# Designing a minibinder against a MerR family regulator

How can a helical protein grip a surface that is partly greasy, partly charged and partly bare backbone? Each kind of patch needs a different partner, and any polar group that is buried gives up its water and needs a new hydrogen bond. This is the problem posed by our target, a MerR family transcriptional regulator from Sphingomonadales.

Target sequence: MTSVDKIRAKAVKEICGFGSVAMIDYLERSGVFIPQIRRRKRRGVPRLYTFRDVLILKTIATLLENGASVAAIKDALEKLQAYRWKADPAVLEHSPGAIRHLVFSGGNFYFPRSRDELVDLTFDGQLTFAFVLDLDRLHTVVQSEWGQERIRLLG

Starting minibinder, 87 residues: GDEEKEKIIKEKYEKFKKQFEELAVKVLKDKEKNLDKFEEFVDEFDDFFDDFFDKVEDDDYLFKLFEKYLGKLLIEIDGFARYVENN

Predicted structure:
Amino acid sequence: MTSVDKIRAKAVKEICGFGSVAMIDYLERSGVFIPQIRRRKRRGVPRLYTFRDVLILKTIATLLENGASVAAIKDALEKLQAYRWKADPAVLEHSPGAIRHLVFSGGNFYFPRSRDELVDLTFDGQLTFAFVLDLDRLHTVVQSEWGQERIRLLG
Amino acid sequence: GDEEKEKIIKEKYEKFKKQFEELAVKVLKDKEKNLDKFEEFVDEFDDFFDDFFDKVEDDDYLFKLFEKYLGKLLIEIDGFARYVENN
């Protein structure tokens, strides 16, 4: 019985929405993305990615799509404490009391800690043309895509 | 030497940049006709960087040359490929 708790770079590219596998390799080599399982690449041994890796990479891809620079994204991941996320494909879960939204506007990231702060930033007009990333929704999307890839690998 | 590494990187940059710019224009004018060729280009680009990153594993100088010449282009190619897929 094959246990599928990791997936390959091509599947990661598809799930996260990167345009190329080379981009994932670049993010890792540049230190922007730190994989959960740190291994040197070896010939004939494919790089495998955990659910948390995919969640972080999806966050990166989404921010890139909305105009964030690679450098700004690295800083945002540190502020989110993304590498401490409890990401389990069997359970919809993220850190309790953690930041649930990321707001990107005018080249800057904001990390509202409550719905009231989020509304004040966006609805009250403090930030114009803001992109809002809902981390709970992003987790759900990745969980669904991960589940589909797991079914494909088991078949 | 180091001068030879830089020459090779610059030559790869010029090649990929020219190919990308030509294909990007064609895809924007007629996606259906040109998508297959663009996807072949992305595959060639991915294959190059798979081999390249094996070679730079412990060579920080070569990686810095990559960042200097190819890093921006990689980001642009990735972004355009994402745009094409979504539109």

The binder meets the target mainly through its second and third helices, and it is the current lead until an edited version displaces it. All structures and binding effects here come from computation rather than experiment.

## Trial 1: F45K, D50E, F63L

In binder helix 2, Phe45 rests on target Ala22, and Asp50 pairs with target Lys41 while lying near the like-charged Asp25. Phe63, in helix 3, covers target Tyr26, Arg29 and Ser30.

Together the edits are predicted to impair binding. Lys45 hydrogen-bonds to target Ser20, Glu50 touches Lys41 without a salt bridge, and Leu63 reaches only Arg29. Reduced aromatic packing and lost ion pairs could both contribute.

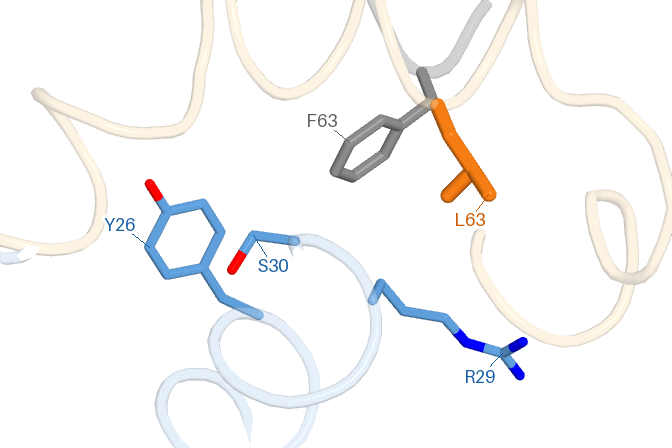
F63L beside target Tyr26, Arg29 and Ser30, with the old side chain gray, the new one orange and target residues blue. In every panel, a dashed line is a polar contact in that particular model; the text follows the consensus of the predictions, so the two can differ.

## Trial 2: F63S, F66M, R82K

All three positions lie in binder helix 3. Phe63 and Phe66 both contact target Tyr26, while Arg82 lies against target Gly17, Phe18 and Leu64.

This variant is less likely to bind, by the model, and has no reliable placement. Removing two rings from around Tyr26 is one possible cause.

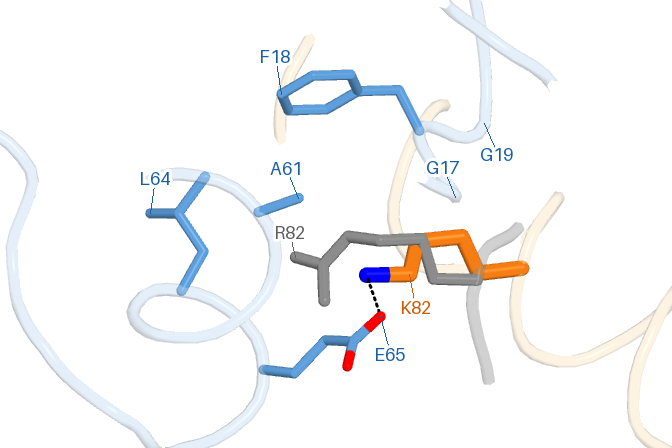
R82K near target Gly17, Phe18, Gly19, Leu64 and Glu65.

## Trial 3: D46Q, E57Q, F66H

Binder Asp46, in helix 2, hydrogen-bonds to the backbone of target Val21 and Ala22. Glu57, in the following loop, touches target Arg40, and Phe66 touches target Tyr26.

The set is predicted to impair binding severely, leaving no trustworthy complex. Aspartate suits the exposed NH groups at the start of a helix, and the longer, neutral glutamine may fit them poorly, though its effect is not isolated.

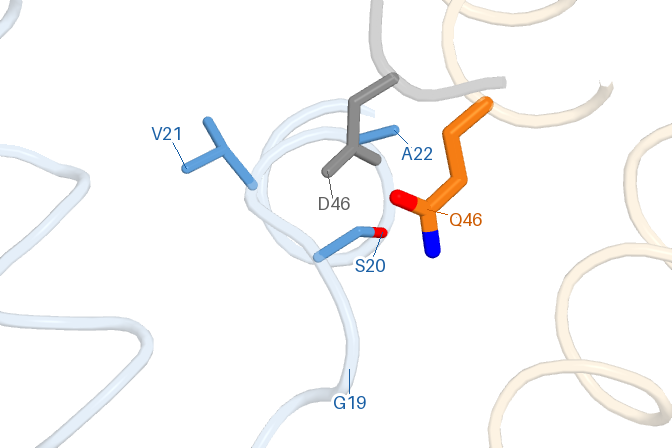
D46Q beside target Gly19, Ser20, Val21 and Ala22.

## Trial 4: E57A, D60P, D78N

Binder Glu57 touches target Arg40. In helix 3, Asp60 pairs with target Arg29, and Asp78 hydrogen-bonds to the backbone of target Gly19 and Ser20.

By the model, the variant is far less likely to bind, and its position is uncertain. Three negative charges disappear at once, and proline could also alter the start of helix 3.

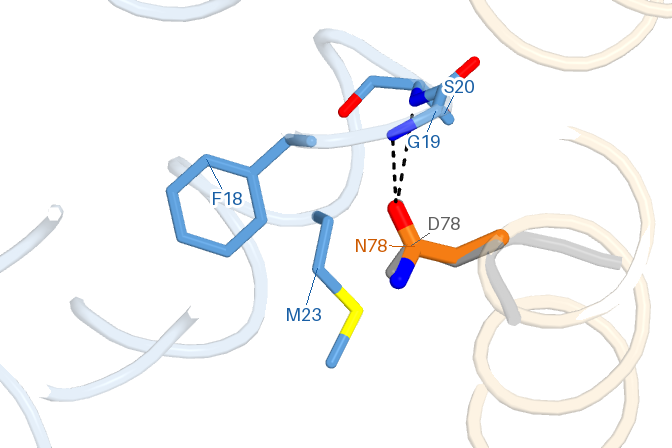
D78N beside target Phe18, Gly19, Ser20 and Met23.

## Trial 5: D58Y, F63V, E67K

Binder Asp58, in the loop, forms a salt bridge with target Arg40. Phe63 covers the target's Tyr26 patch, and Glu67, a turn further along, only grazes that tyrosine.

These edits are predicted to impair binding greatly, and no dependable arrangement emerges. Losing a ring while becoming more positive may be costly beside the target's arginines.

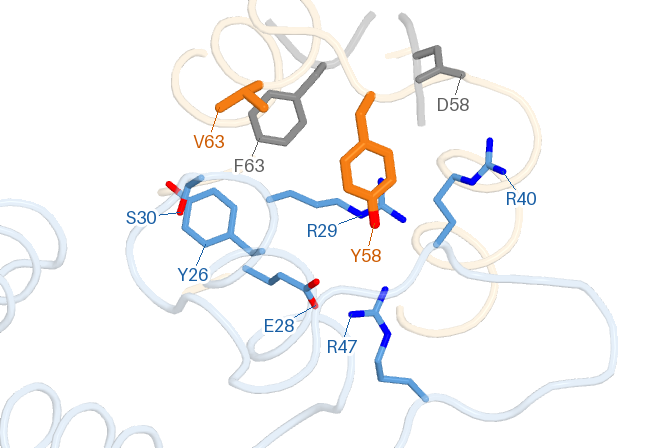
F63V and D58Y near target Tyr26, Arg29, Ser30 and Arg40.

## Trial 6: F38L

Binder Phe38, in helix 2, makes no lasting contact with the target.

Leucine here is predicted to improve binding, so F38L enters the current lead. Leu38 also stays clear of the target, although binder Asp78 now rests against target Gly19. The helices may settle differently, but the contacts do not really explain the gain.

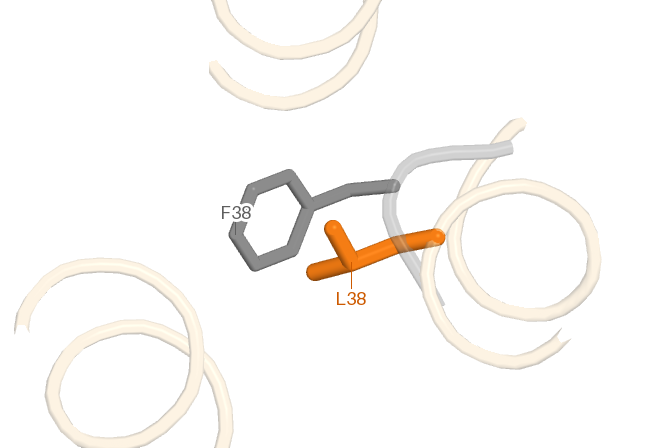
F38L, with no target residue near enough to draw.

## Trial 7: F63I

Binder Phe63 lies across target Tyr26, Arg29 and Ser30, and this time it changes alone.

The isoleucine variant is less likely to bind, by the model. Ile63 holds no steady contact, and binder Asp60 and Phe66 lose target Arg29 and Tyr26, respectively. Hydrophobicity alone seems insufficient, perhaps because a branched chain lacks the ring's reach and flat face.

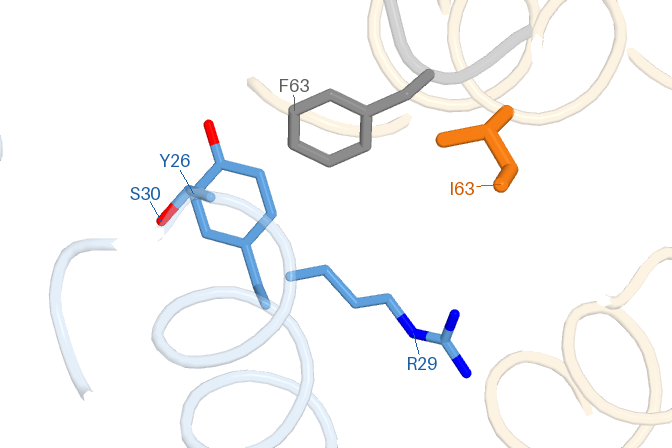
F63I beside target Tyr26, Arg29 and Ser30.

## Trial 8: R82H

In the current lead, binder Arg82 leans on Gly17 and Phe18 in a target loop.

The edit is predicted to impair binding. His82 loses Phe18 but hydrogen-bonds to the Gly17 backbone and to target Glu65, while binder Glu57 and Asp58 gain salt bridges to target Arg40. The contacts leave this result unexplained: added polar bonds need not improve a prediction.

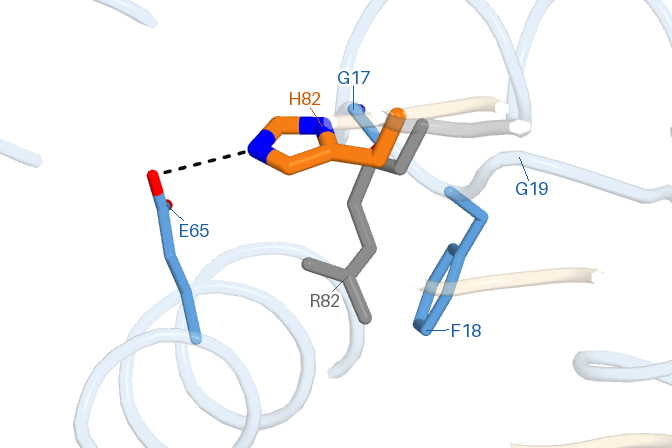
R82H beside target Gly17, Phe18, Gly19 and Glu65.

## Trial 9: F63H

Binder Phe63, on target Tyr26, Arg29 and Ser30, now becomes a smaller, polar ring.

By the model, histidine leaves the design less likely to bind. His63 has no persistent partner, and binder Asp60 and Phe66 again lose their contacts, although binder Asp54 picks up target Arg29. Taken with Ile63, this suggests that the position needs a ring that is both large and nonpolar.

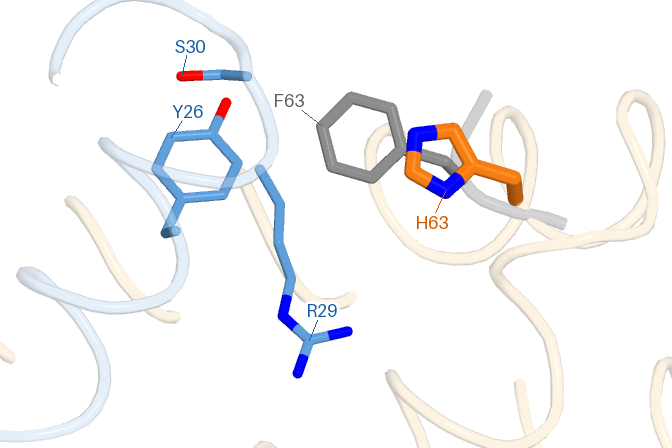
F63H beside target Tyr26, Arg29 and Ser30.

## Trial 10: D46H

Binder Asp46 nestles against target Ser20 and Val21 and bonds to the backbone of Val21 and Ala22.

This single edit is predicted to impair binding severely, and the binder can no longer be placed reliably. A bulky imidazole probably cannot replace a compact carboxylate at those backbone groups, a reading that also fits the glutamine of trial 3.

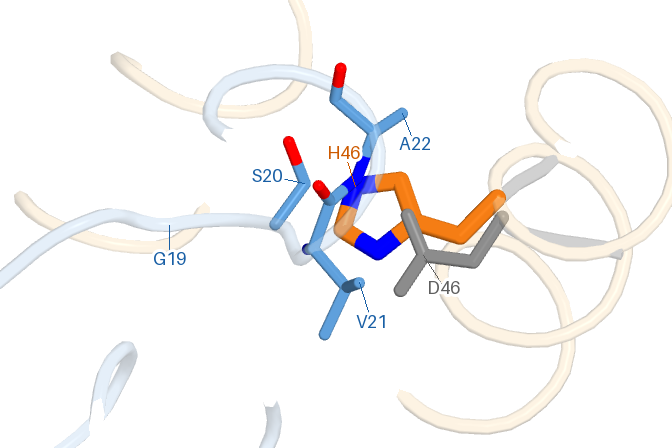
D46H, laid onto the earlier design's pose, beside target Gly19, Ser20, Val21 and Ala22.

## Trial 11: E67K, L74V, D78L

Along binder helix 3, Glu67 now hydrogen-bonds to target Tyr26, Leu74 sits among target Ala22, Met23 and Tyr26, and Asp78 bonds to the target backbone at Gly19 and Ser20.

The combination is far less likely to bind, by the model, with no credible docking. Leucine's side chain cannot hydrogen-bond, valine may leave a gap, and lysine reverses a charge. Any of these could be responsible.

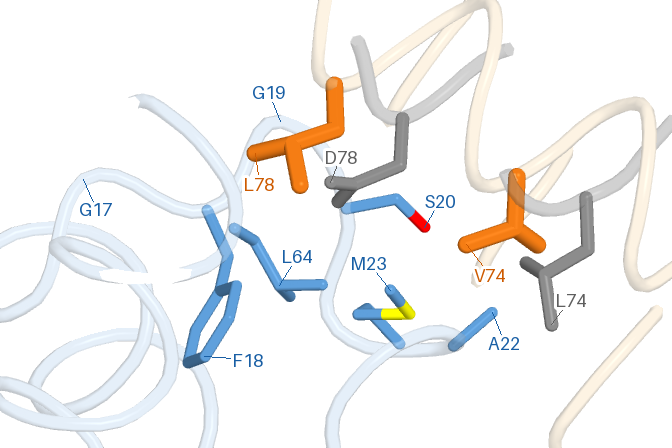
D78L and L74V near target Gly19, Ser20, Ala22 and Met23.

## Trial 12: I75F

Binder Ile75, in helix 3, only brushes target Met23 and Val70.

Phenylalanine is predicted to improve binding, and the current lead now carries I75F with F38L. The ring settles against target Met23, Tyr26 and Val70, and binder Glu67 packs closer to Tyr26. The larger side chain probably fills a hydrophobic space that isoleucine leaves open.

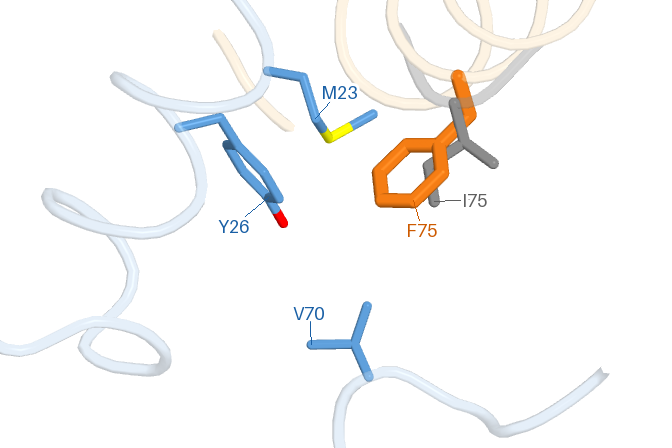
I75F beside target Met23, Tyr26 and Val70.

## Trial 13: D51N

Binder Asp51, in helix 2, has no regular partner on the target.

Predicted binding is essentially unchanged, and the edit is not kept. Asn51 is equally unengaged, so this charge appears to matter little.

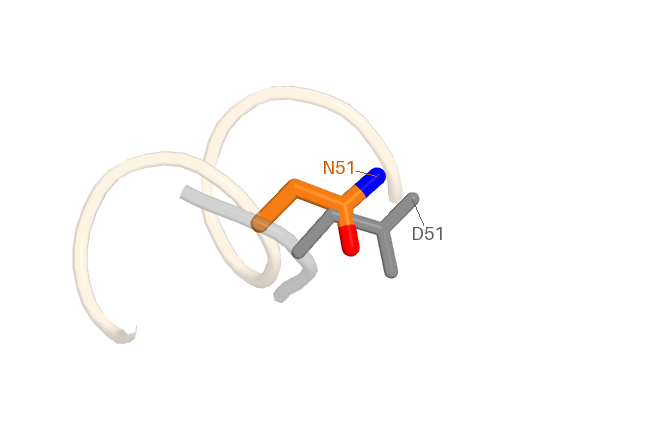
D51N, with no target residue close enough to show.

## Trial 14: D60W, F75I, A81Y

In the binder, Asp60 pairs with target Arg29, Phe75 contacts target Met23, Tyr26 and Val70, and Ala81 lies against target Gly19.

The edits are predicted to impair binding greatly and yield no convincing complex. Earlier leads dock with Ile75, so that reversal is unlikely to be the whole cause. Tryptophan removes an ion pair, and tyrosine may crowd the target loop.

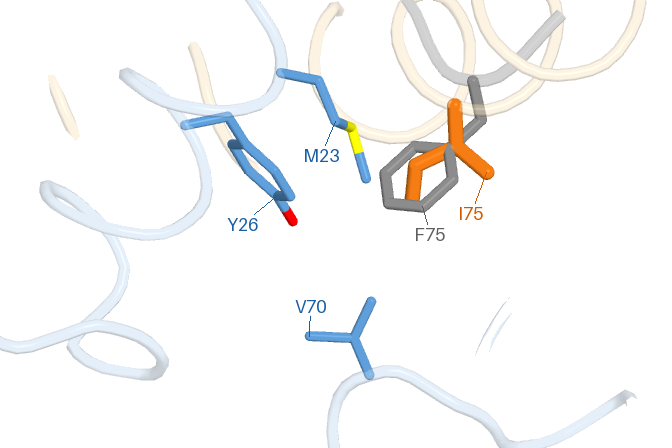
F75I beside target Met23, Tyr26 and Val70.

## Trial 15: F53Y, E57R, E67M

Binder Phe53, in helix 2, rests on target Asp25 and Arg29. Glu57 pairs with target Arg40, and Glu67 hydrogen-bonds to target Tyr26.

By the model, this design is much less likely to bind, and its placement is unresolved. Arg57 might repel Arg40, and methionine is a poor hydrogen-bond partner, but the effects cannot be separated.

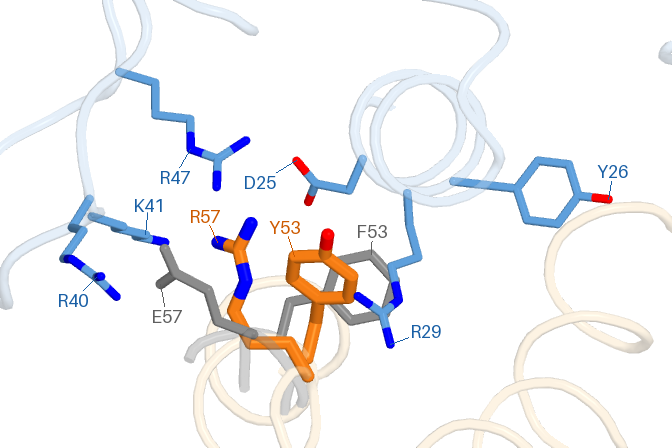
F53Y and E57R near target Asp25, Tyr26, Arg29, Arg40 and Lys41.

## Trial 16: D78N

Binder Asp78 bonds to the backbone of target Gly19 and Ser20 and to the Ser20 side chain, and it touches target Met23.

The variant is about as likely to bind, by the model, so the current lead keeps aspartate. Asn78 retains the backbone bonds and the Met23 contact, suggesting that shape and hydrogen bonding matter more here than charge. The loss in trial 4 therefore probably involves the other edits made there.

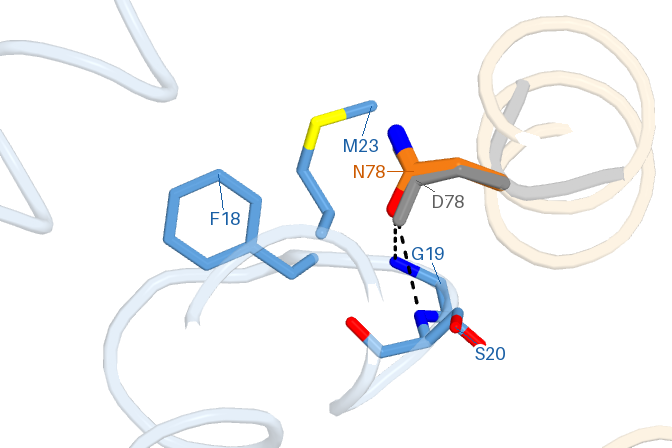
D78N beside target Phe18, Gly19, Ser20 and Met23.

## Trial 17: D50I, F53Y, R82S

Binder Asp50 pairs with target Lys41 but sits close to target Asp25. Phe53 rests on Asp25 and Arg29, and Arg82 touches target Gly17.

Together these edits are predicted to improve binding, and all three join the current lead. Ile50 lies against target Ala22 and Asp25, and its backbone bonds to Arg29. Tyr53 contacts target Tyr26 and Arg29, Ser82 bonds to the Gly17 backbone, and binder Asp54 replaces Asp60 as Arg29's partner.

Trading repulsion from Asp25 for nonpolar packing is a plausible benefit, but no single edit can take the credit. F53Y also appears in trial 15, with the opposite outcome, so its companions evidently matter.

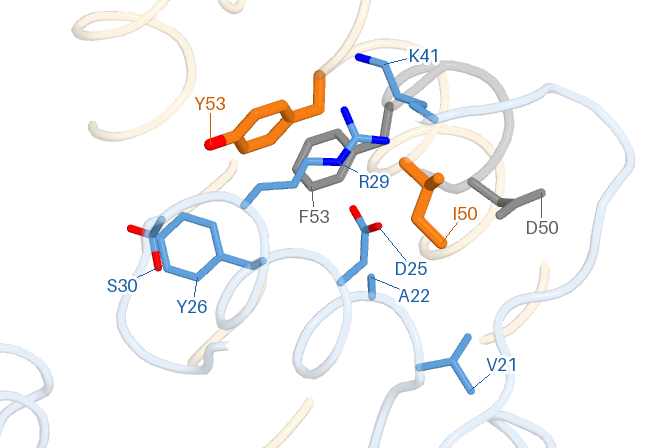
D50I and F53Y near target Ala22, Asp25, Tyr26, Arg29 and Lys41.

## The final design

The best design overall carries F38L, D50I, F53Y, I75F and R82S. By the model, it is far more likely to bind than the starting design, and its interface is predicted with confidence.

Final sequence: GDEEKEKIIKEKYEKFKKQFEELAVKVLKDKEKNLDKLEEFVDEFDDFFIDFYDKVEDDDYLFKLFEKYLGKLLFEIDGFASYVENN

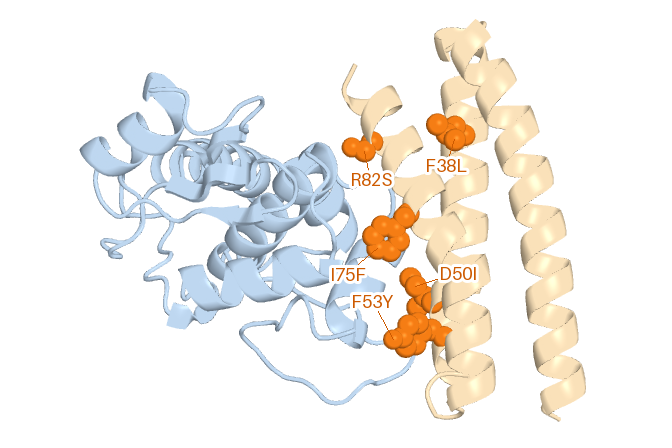
The final complex, with the target pale blue, the binder pale orange and side chains that differ from the start as orange spheres.

## What this target wants

The predictions favor compact hydrogen-bonding side chains against the target backbone from Gly19 to Ala22: aspartate at binder position 46, and aspartate or asparagine at 78. Beside them, they favor nonpolar cover for target Ala22, Met23, Tyr26 and Val70, supplied by binder Phe49, Leu74 and the large ring of Phe75. Phenylalanine is also preferred at binder position 63, although it is not among the final design's steady contacts. Leu38 helps from outside the interface, for unclear reasons.

Binder Ile50, Tyr53 and Ser82 are supported only as a group. At the rim, the final model places binder acids opposite target bases, with Asp43 at Lys10, Asp54 at Arg29 and Lys41, and Glu85 at Lys13, while binder Glu67 bonds to target Tyr26.

The predictions argue against histidine at binder positions 46 and 82, and against smaller or polar replacements for Phe63. More tentatively, since the evidence comes from combined edits, they discourage positive charge at 57 or 67, a nonpolar side chain at 78 and bulk at 81.